Nanobody substitutions against a bacterial sorting domain

The surface this nanobody covers is a stretch of β-strands and an adjoining loop, with hydrophobic side chains flanked by lysines and a glutamate. It belongs to a bacterial secretion system C-terminal sorting domain-containing protein.

Target: MPSLFKSGQNYPNPFNPSTKIQYRIPNSGYVTLKIYDVLGEEVAALVNKEQAPGTYEINFNASNLTSGIYFYQLKSGNNIQVKKMMLLK

Starting nanobody: QVQLVESGGGLVQAGGSLRLSCAASGSIEDFDLVGWYRQAPGKQRELVAVIILKTDIDYADSVEGRSTISSDNAKNTVYLQLSSLKPEDTAVYYCNAMDLDRDDSGPTYKYWGQGTQVTVSS

Computed backbone of the complex, before any changes:
């Protein structure tokens, strides 16, 4: 079964104030999963470390953020995936 | 460094349509986000439509169903087609390109145009 670099859509979406992000890392490496607002400003870093291959799930609590659209970026080496999520408080 | 220049704004009656263009001085197809924002007087700049990593497209709820974002990479140009315009769509519309990757490629690149005015009369 091929291993894929992949970030799933956060669930629930829209969310209030917590959501879960699942992602898959096929190879060991430095992984970042960062949250940005619509103007491109980083508002959280959920993952910023070396990770082994596998499937991961991260909880994100946005209690301190305002309602709106946010982007999350999963990056490992040359692999990048960006997705949108909607915070509805 | 990329420069963005918007055009296609103007005065239009409610119910009308406009096509906005954003000409880039270089390639924008590899940016994480390329899109359109708008700012009405006294309000904060808000997202209108965005292309995520060339393939995903998303719209603000206020313009969903009334707008289409597209790109022509051969011309380094991004378009926003607006239809069924309402007076509340009156704003300066800005093109934006962003690269969110800050950790191993240097600083985040965010490029904004100077904007094009859209005015919708009732």

All structures and binding effects here are computed, and only experiments could confirm them. Residues are numbered sequentially along each chain, without an antibody numbering scheme. Every substitution is in the binder, and each variant is compared with the template, the best design so far.

Variant 1. D103G removes an acidic CDR3 side chain that has no steady contact with the target. The variant comes out ahead in the prediction and becomes the template. G103 only grazes target K75, so the benefit may lie in loop flexibility or reduced negative charge.

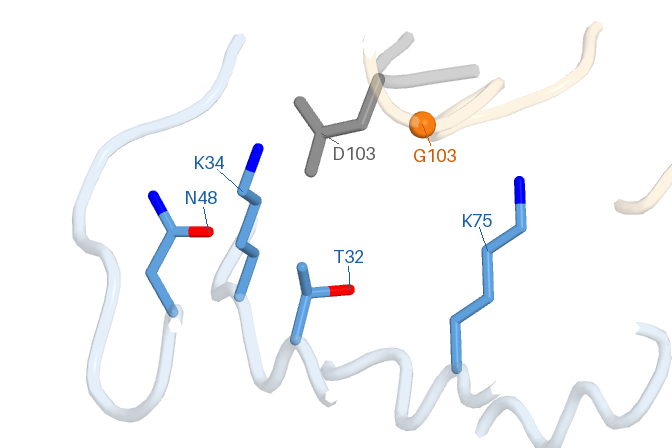
D103G near target K34 and K75, with the old side chain gray, the new one orange and target residues blue. Here and below, any dashes link polar atoms that lie close in one sampled model; the text follows the consensus of the predictions, so the two can differ.

Variant 2. D32K+L33F+L53F alters CDR1 and CDR2. Binder D32 brushes target Q73, I80 and V82, binder L33 rests on target F71, and binder L53 lies against target Q81 and V82. The combination is expected to hurt badly and is dropped. No reliable binding pose emerges; the aromatic rings may crowd the interface, but no single substitution can be blamed.

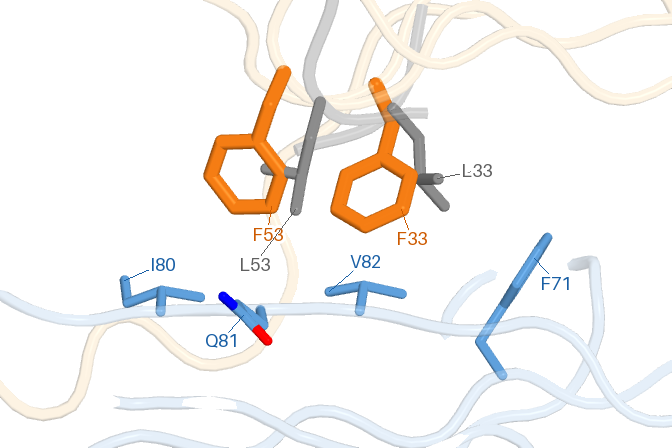
L53F and L33F with target F71, I80, Q81 and V82.

Variant 3. D32N neutralizes the CDR1 aspartate that lightly touches target Q73, I80 and V82. The prediction is about level, and the template stays. N32 still skims target Q73 and I80, suggesting that the charge itself matters little here.

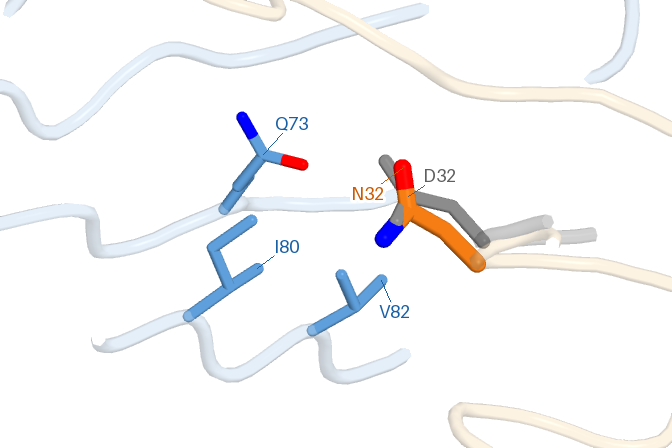
D32N with target Q73, I80 and V82.

Variant 4. L53N+I57P+G103E changes CDR2 and CDR3. Binder L53 packs against target Q81 and V82, binder I57 has no steady contact, and binder G103 grazes target K75. Together they are expected to help, and all enter the template. N53 keeps the packing and adds a hydrogen bond to the backbone of target V82, while binder D32 settles against that valine. P57 and E103 add no contacts, so the new bond is a plausible, though unisolated, cause.

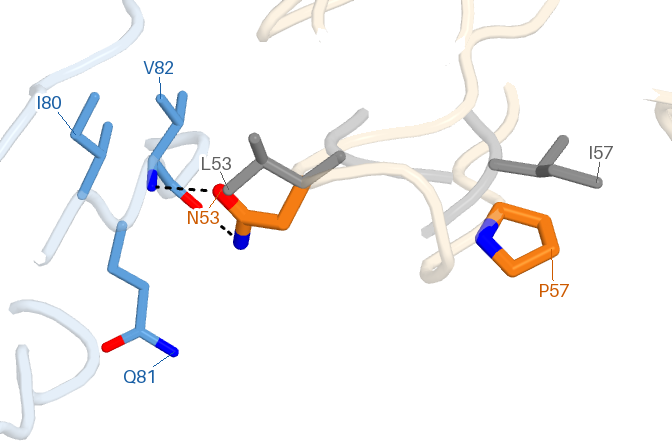
L53N and I57P with target I80, Q81 and V82.

Variant 5. D32M+T108Y replaces binder D32, which now hydrogen-bonds to target Q73 and packs against V82, and CDR3's T108, which brushes target Y36 and G40. This pair comes out far ahead in the prediction and is carried forward. M32 lies on target I80 and V82, a hydrophobic patch that should suit methionine, while Y108 has no steady contact. Binder Y59 gains a backbone hydrogen bond to target K84, and binder R102 a salt bridge to target E41. The credit belongs to the pair.

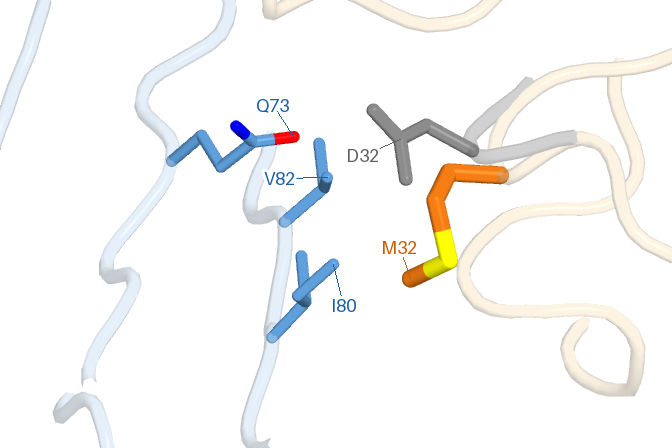
D32M with target Q73, I80 and V82.

Variant 6. D101T removes the CDR3 aspartate that forms a salt bridge with target K75. It is expected to hurt, so D101 stays. T101 makes a backbone hydrogen bond to that lysine and packs against target I80, while binder L100 switches its backbone bond from target Y36 to Q73. These contacts apparently cannot replace the charge pair and the original loop arrangement.

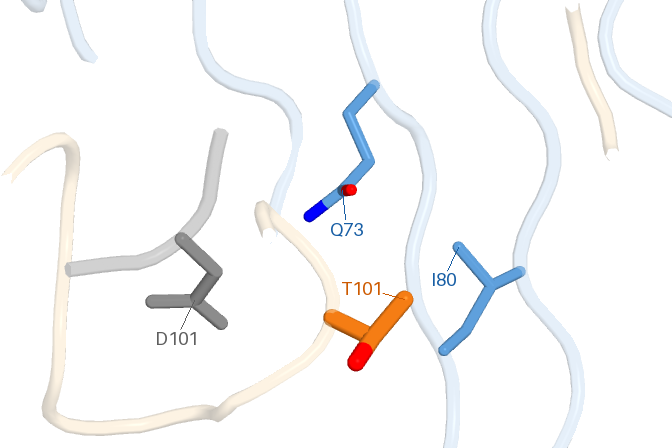
D101T with target Q73 and I80, the old binder laid onto the new pose.

Variant 7. K110T shortens a CDR3 lysine that hydrogen-bonds to the backbone of target L39 and pairs with target E41. The variant falls far behind in the prediction and is set aside. T110 only grazes L39, probably lacking both the reach and the charge for those interactions.

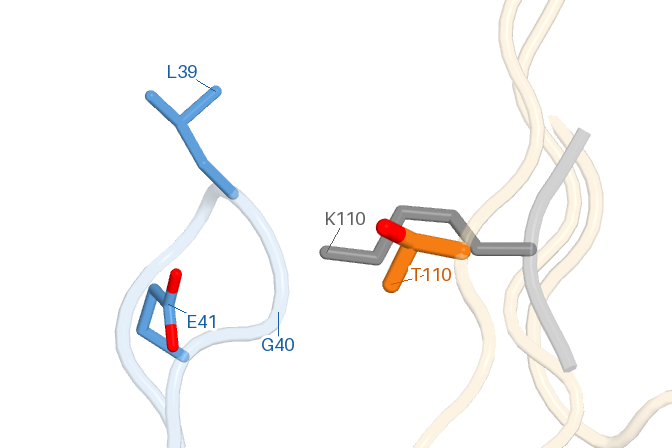
K110T with target L39, G40 and E41.

Variant 8. Y59H+L100G+E103D changes CDR2 and CDR3. Binder Y59 bonds through its backbone to target K84, and binder E103 brushes target K34. Binder L100 makes a backbone bond to target Y36 and packs among Y36, G40, Q73 and V82. The set is expected to hurt severely and is not kept. The complex has no dependable pose. Stripping away the well-packed leucine is the likeliest cause, although it is not tested alone.

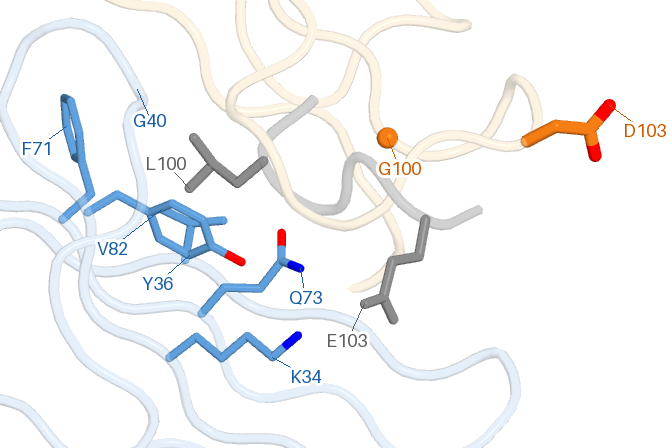
L100G and E103D with target Y36, G40, Q73 and V82, the variant laid onto the template's pose.

Variant 9. M32L+I52Y alters binder M32, which covers target I80 and V82, and CDR2's I52, which also meets V82. The prediction puts this variant far behind, leaving the template unchanged. Its placement on the target is uncertain. A branched leucine or a bulky tyrosine might fit poorly around that shared valine.

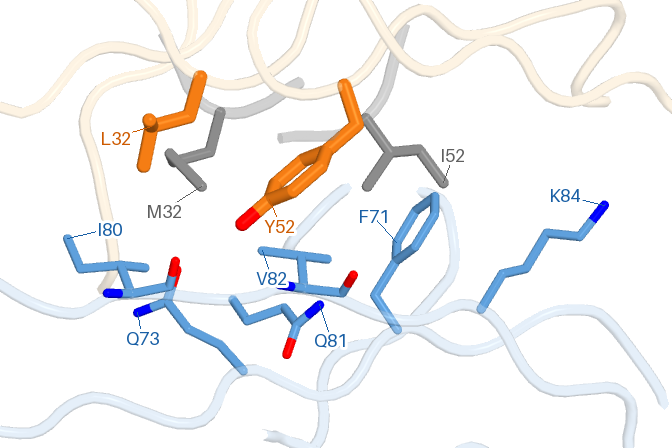
I52Y and M32L with target F71, I80 and V82, the variant laid onto the template's pose.

Variant 10. D104Q+K110E changes CDR3's D104, which has no steady contact, and K110, the partner of target L39 and E41. A large loss is predicted, and neither substitution is retained. No convincing pose is found. Glutamate at 110 would face the like charge of target E41, and variant 7 already suggests that the lysine matters.

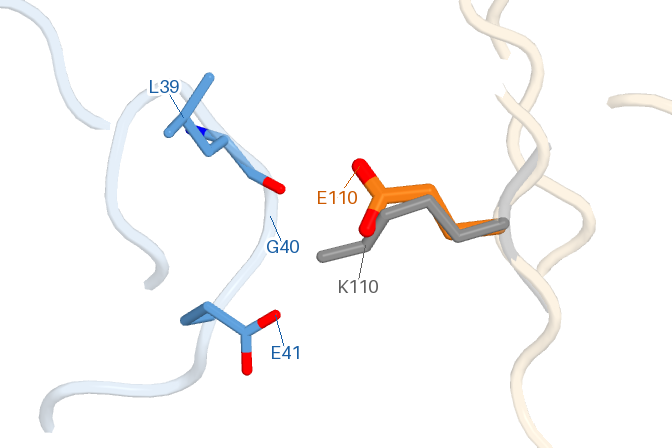
K110E with target L39, G40 and E41, the variant laid onto the template's pose.

Variant 11. N53W replaces the asparagine that packs against target Q81 and V82 and bonds to the latter's backbone. It is expected to hurt greatly and is discarded. W53 holds no steady contact with the target. Since both leucine and asparagine pack here, the indole ring is probably too large.

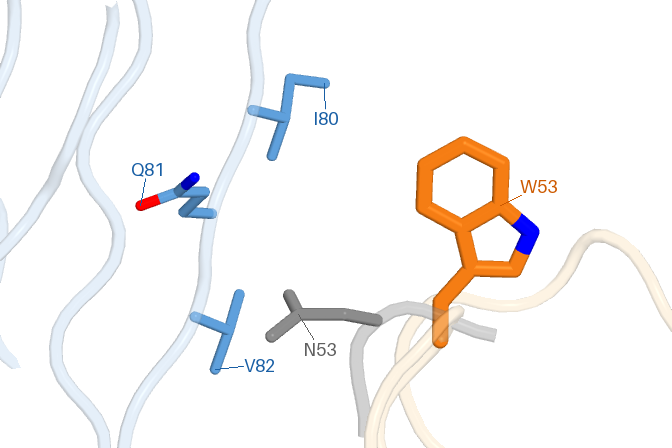
N53W with target I80, Q81 and V82.

Variant 12. L100I+D101L changes neighbors in CDR3: L100, nestled among target Y36, G40, Q73 and V82, and D101, paired with target K75. The result comes out far behind in the prediction, and the template stands. I100 no longer packs against G40 or V82, and its backbone bond moves from Y36 to Q73. L101 makes only glancing contacts. Altered branching and the lost salt bridge may both contribute.

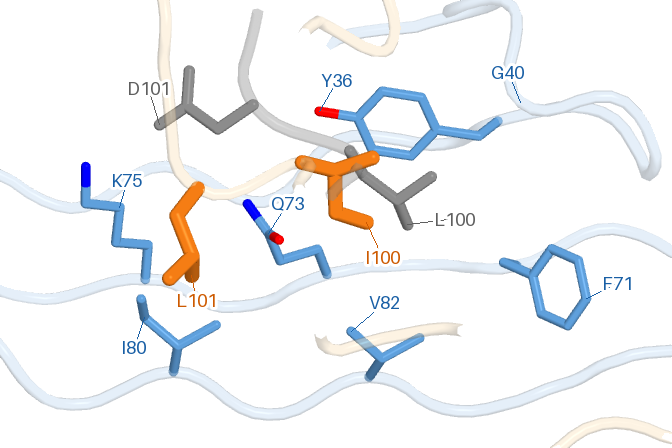
L100I and D101L with target Y36, G40, Q73, K75 and V82.

Variant 13. M32D+D58E+Y109E alters all the CDRs. Binder M32 sits on target I80 and V82, binder D58 packs and forms a salt bridge with target K84, and binder Y109 brushes target E41. These substitutions are expected to hurt substantially and are left behind. D32 regains its hydrogen bond to target Q73 but leaves I80, E58 preserves the K84 interactions, and E109 has no steady contact. Binder R102 loses its bridge to target E41. Reduced hydrophobic cover and added negative charge are both possible causes.

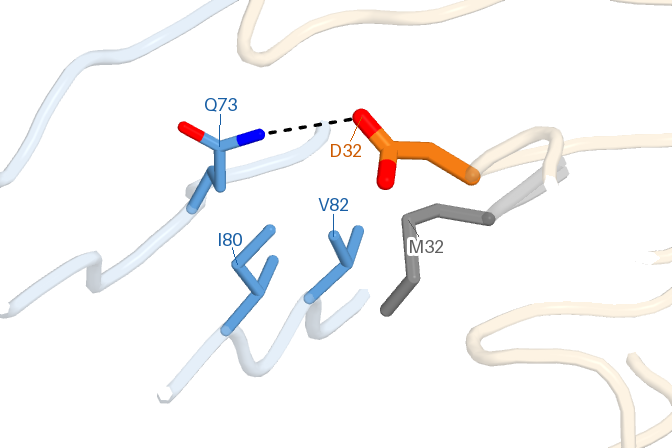
M32D with target Q73, I80 and V82.

Variant 14. N53F puts a phenyl ring in place of the amide that engages target Q81 and V82. In the prediction it lands far behind, so N53 remains. Like tryptophan, F53 makes no lasting contact, which supports the inference that this site accommodates aromatic bulk poorly.

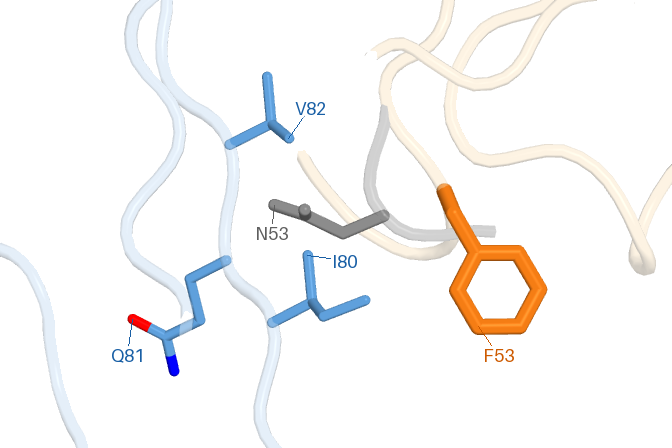
N53F with target I80, Q81 and V82.

Variant 15. L33F+D104Y replaces binder L33, which rests on target F71, and binder D104, which has no steady partner. The pair is expected to hurt heavily and is not adopted. As in variant 2, which also contains F33, the pose is unresolved. Crowding against target F71 is a reasonable suspicion, but L33F is never tested alone.

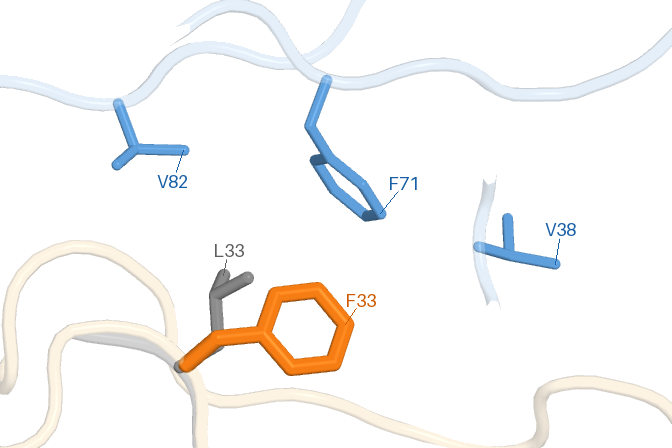
L33F with target V38, F71 and V82.

Variant 16. L33I+D58G+L100W changes binder L33 on target F71, binder D58 on target K84, and binder L100 in its niche beside target Y36. The variant comes out far behind in the prediction, and the template is kept. The nanobody shifts position. I33 packs against target F71 and V82, G58 forfeits the salt bridge, and W100 contacts target Y36 and Q73 but not G40 or V82. Binder N53 also loses its packing. The larger ring and the missing charge pair could each displace the binder.

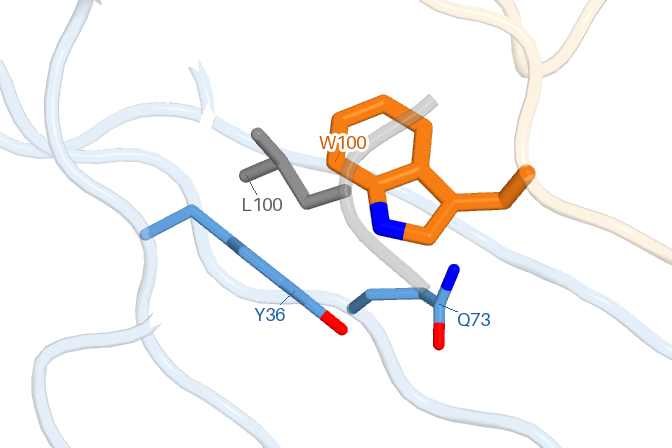
L100W with target Y36 and Q73, the old binder laid onto the new pose.

The best design is variant 5, which carries D32M+L53N+I57P+D103E+T108Y relative to the start. It comes out far ahead of the starting nanobody in the prediction, with a confidently modelled interface.

Final nanobody: QVQLVESGGGLVQAGGSLRLSCAASGSIEDFMLVGWYRQAPGKQRELVAVIINKTDPDYADSVEGRSTISSDNAKNTVYLQLSSLKPEDTAVYYCNAMDLDREDSGPYYKYWGQGTQVTVSS

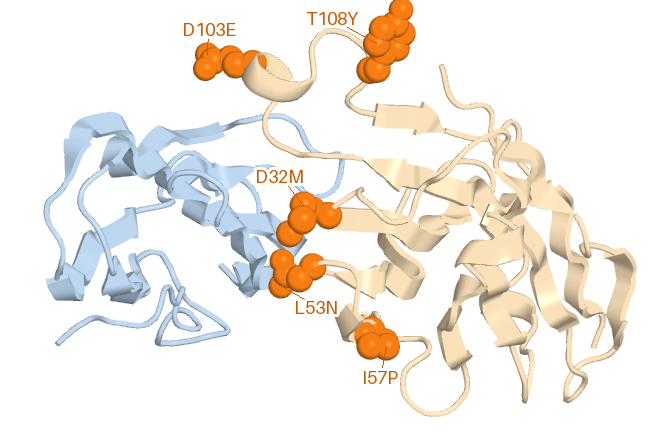
The final complex, with the target pale blue, the binder pale orange and side chains that differ from the start as orange spheres.

The predictions favor nonaromatic hydrophobic side chains over the target's strands: binder M32 on target I80 and V82, L33 on F71, I52 on V82, and L100 beside Y36. At binder position 53 they favor a compact side chain, such as an asparagine that can bond to the backbone of target V82. The target's V38–G40 loop is covered by binder Y37, M98 and W112, none of which is varied here.

Around this core, the predictions favor complementary charges: binder D58 for target K84, D101 for K75, and K110 and R102 for E41. They most clearly disfavor aromatic rings at binder position 53 and removal of K110 or, less severely, D101. Added bulk at binder positions 33 and 52 and replacement of L100 also look unfavorable, though that evidence comes only from combined substitutions.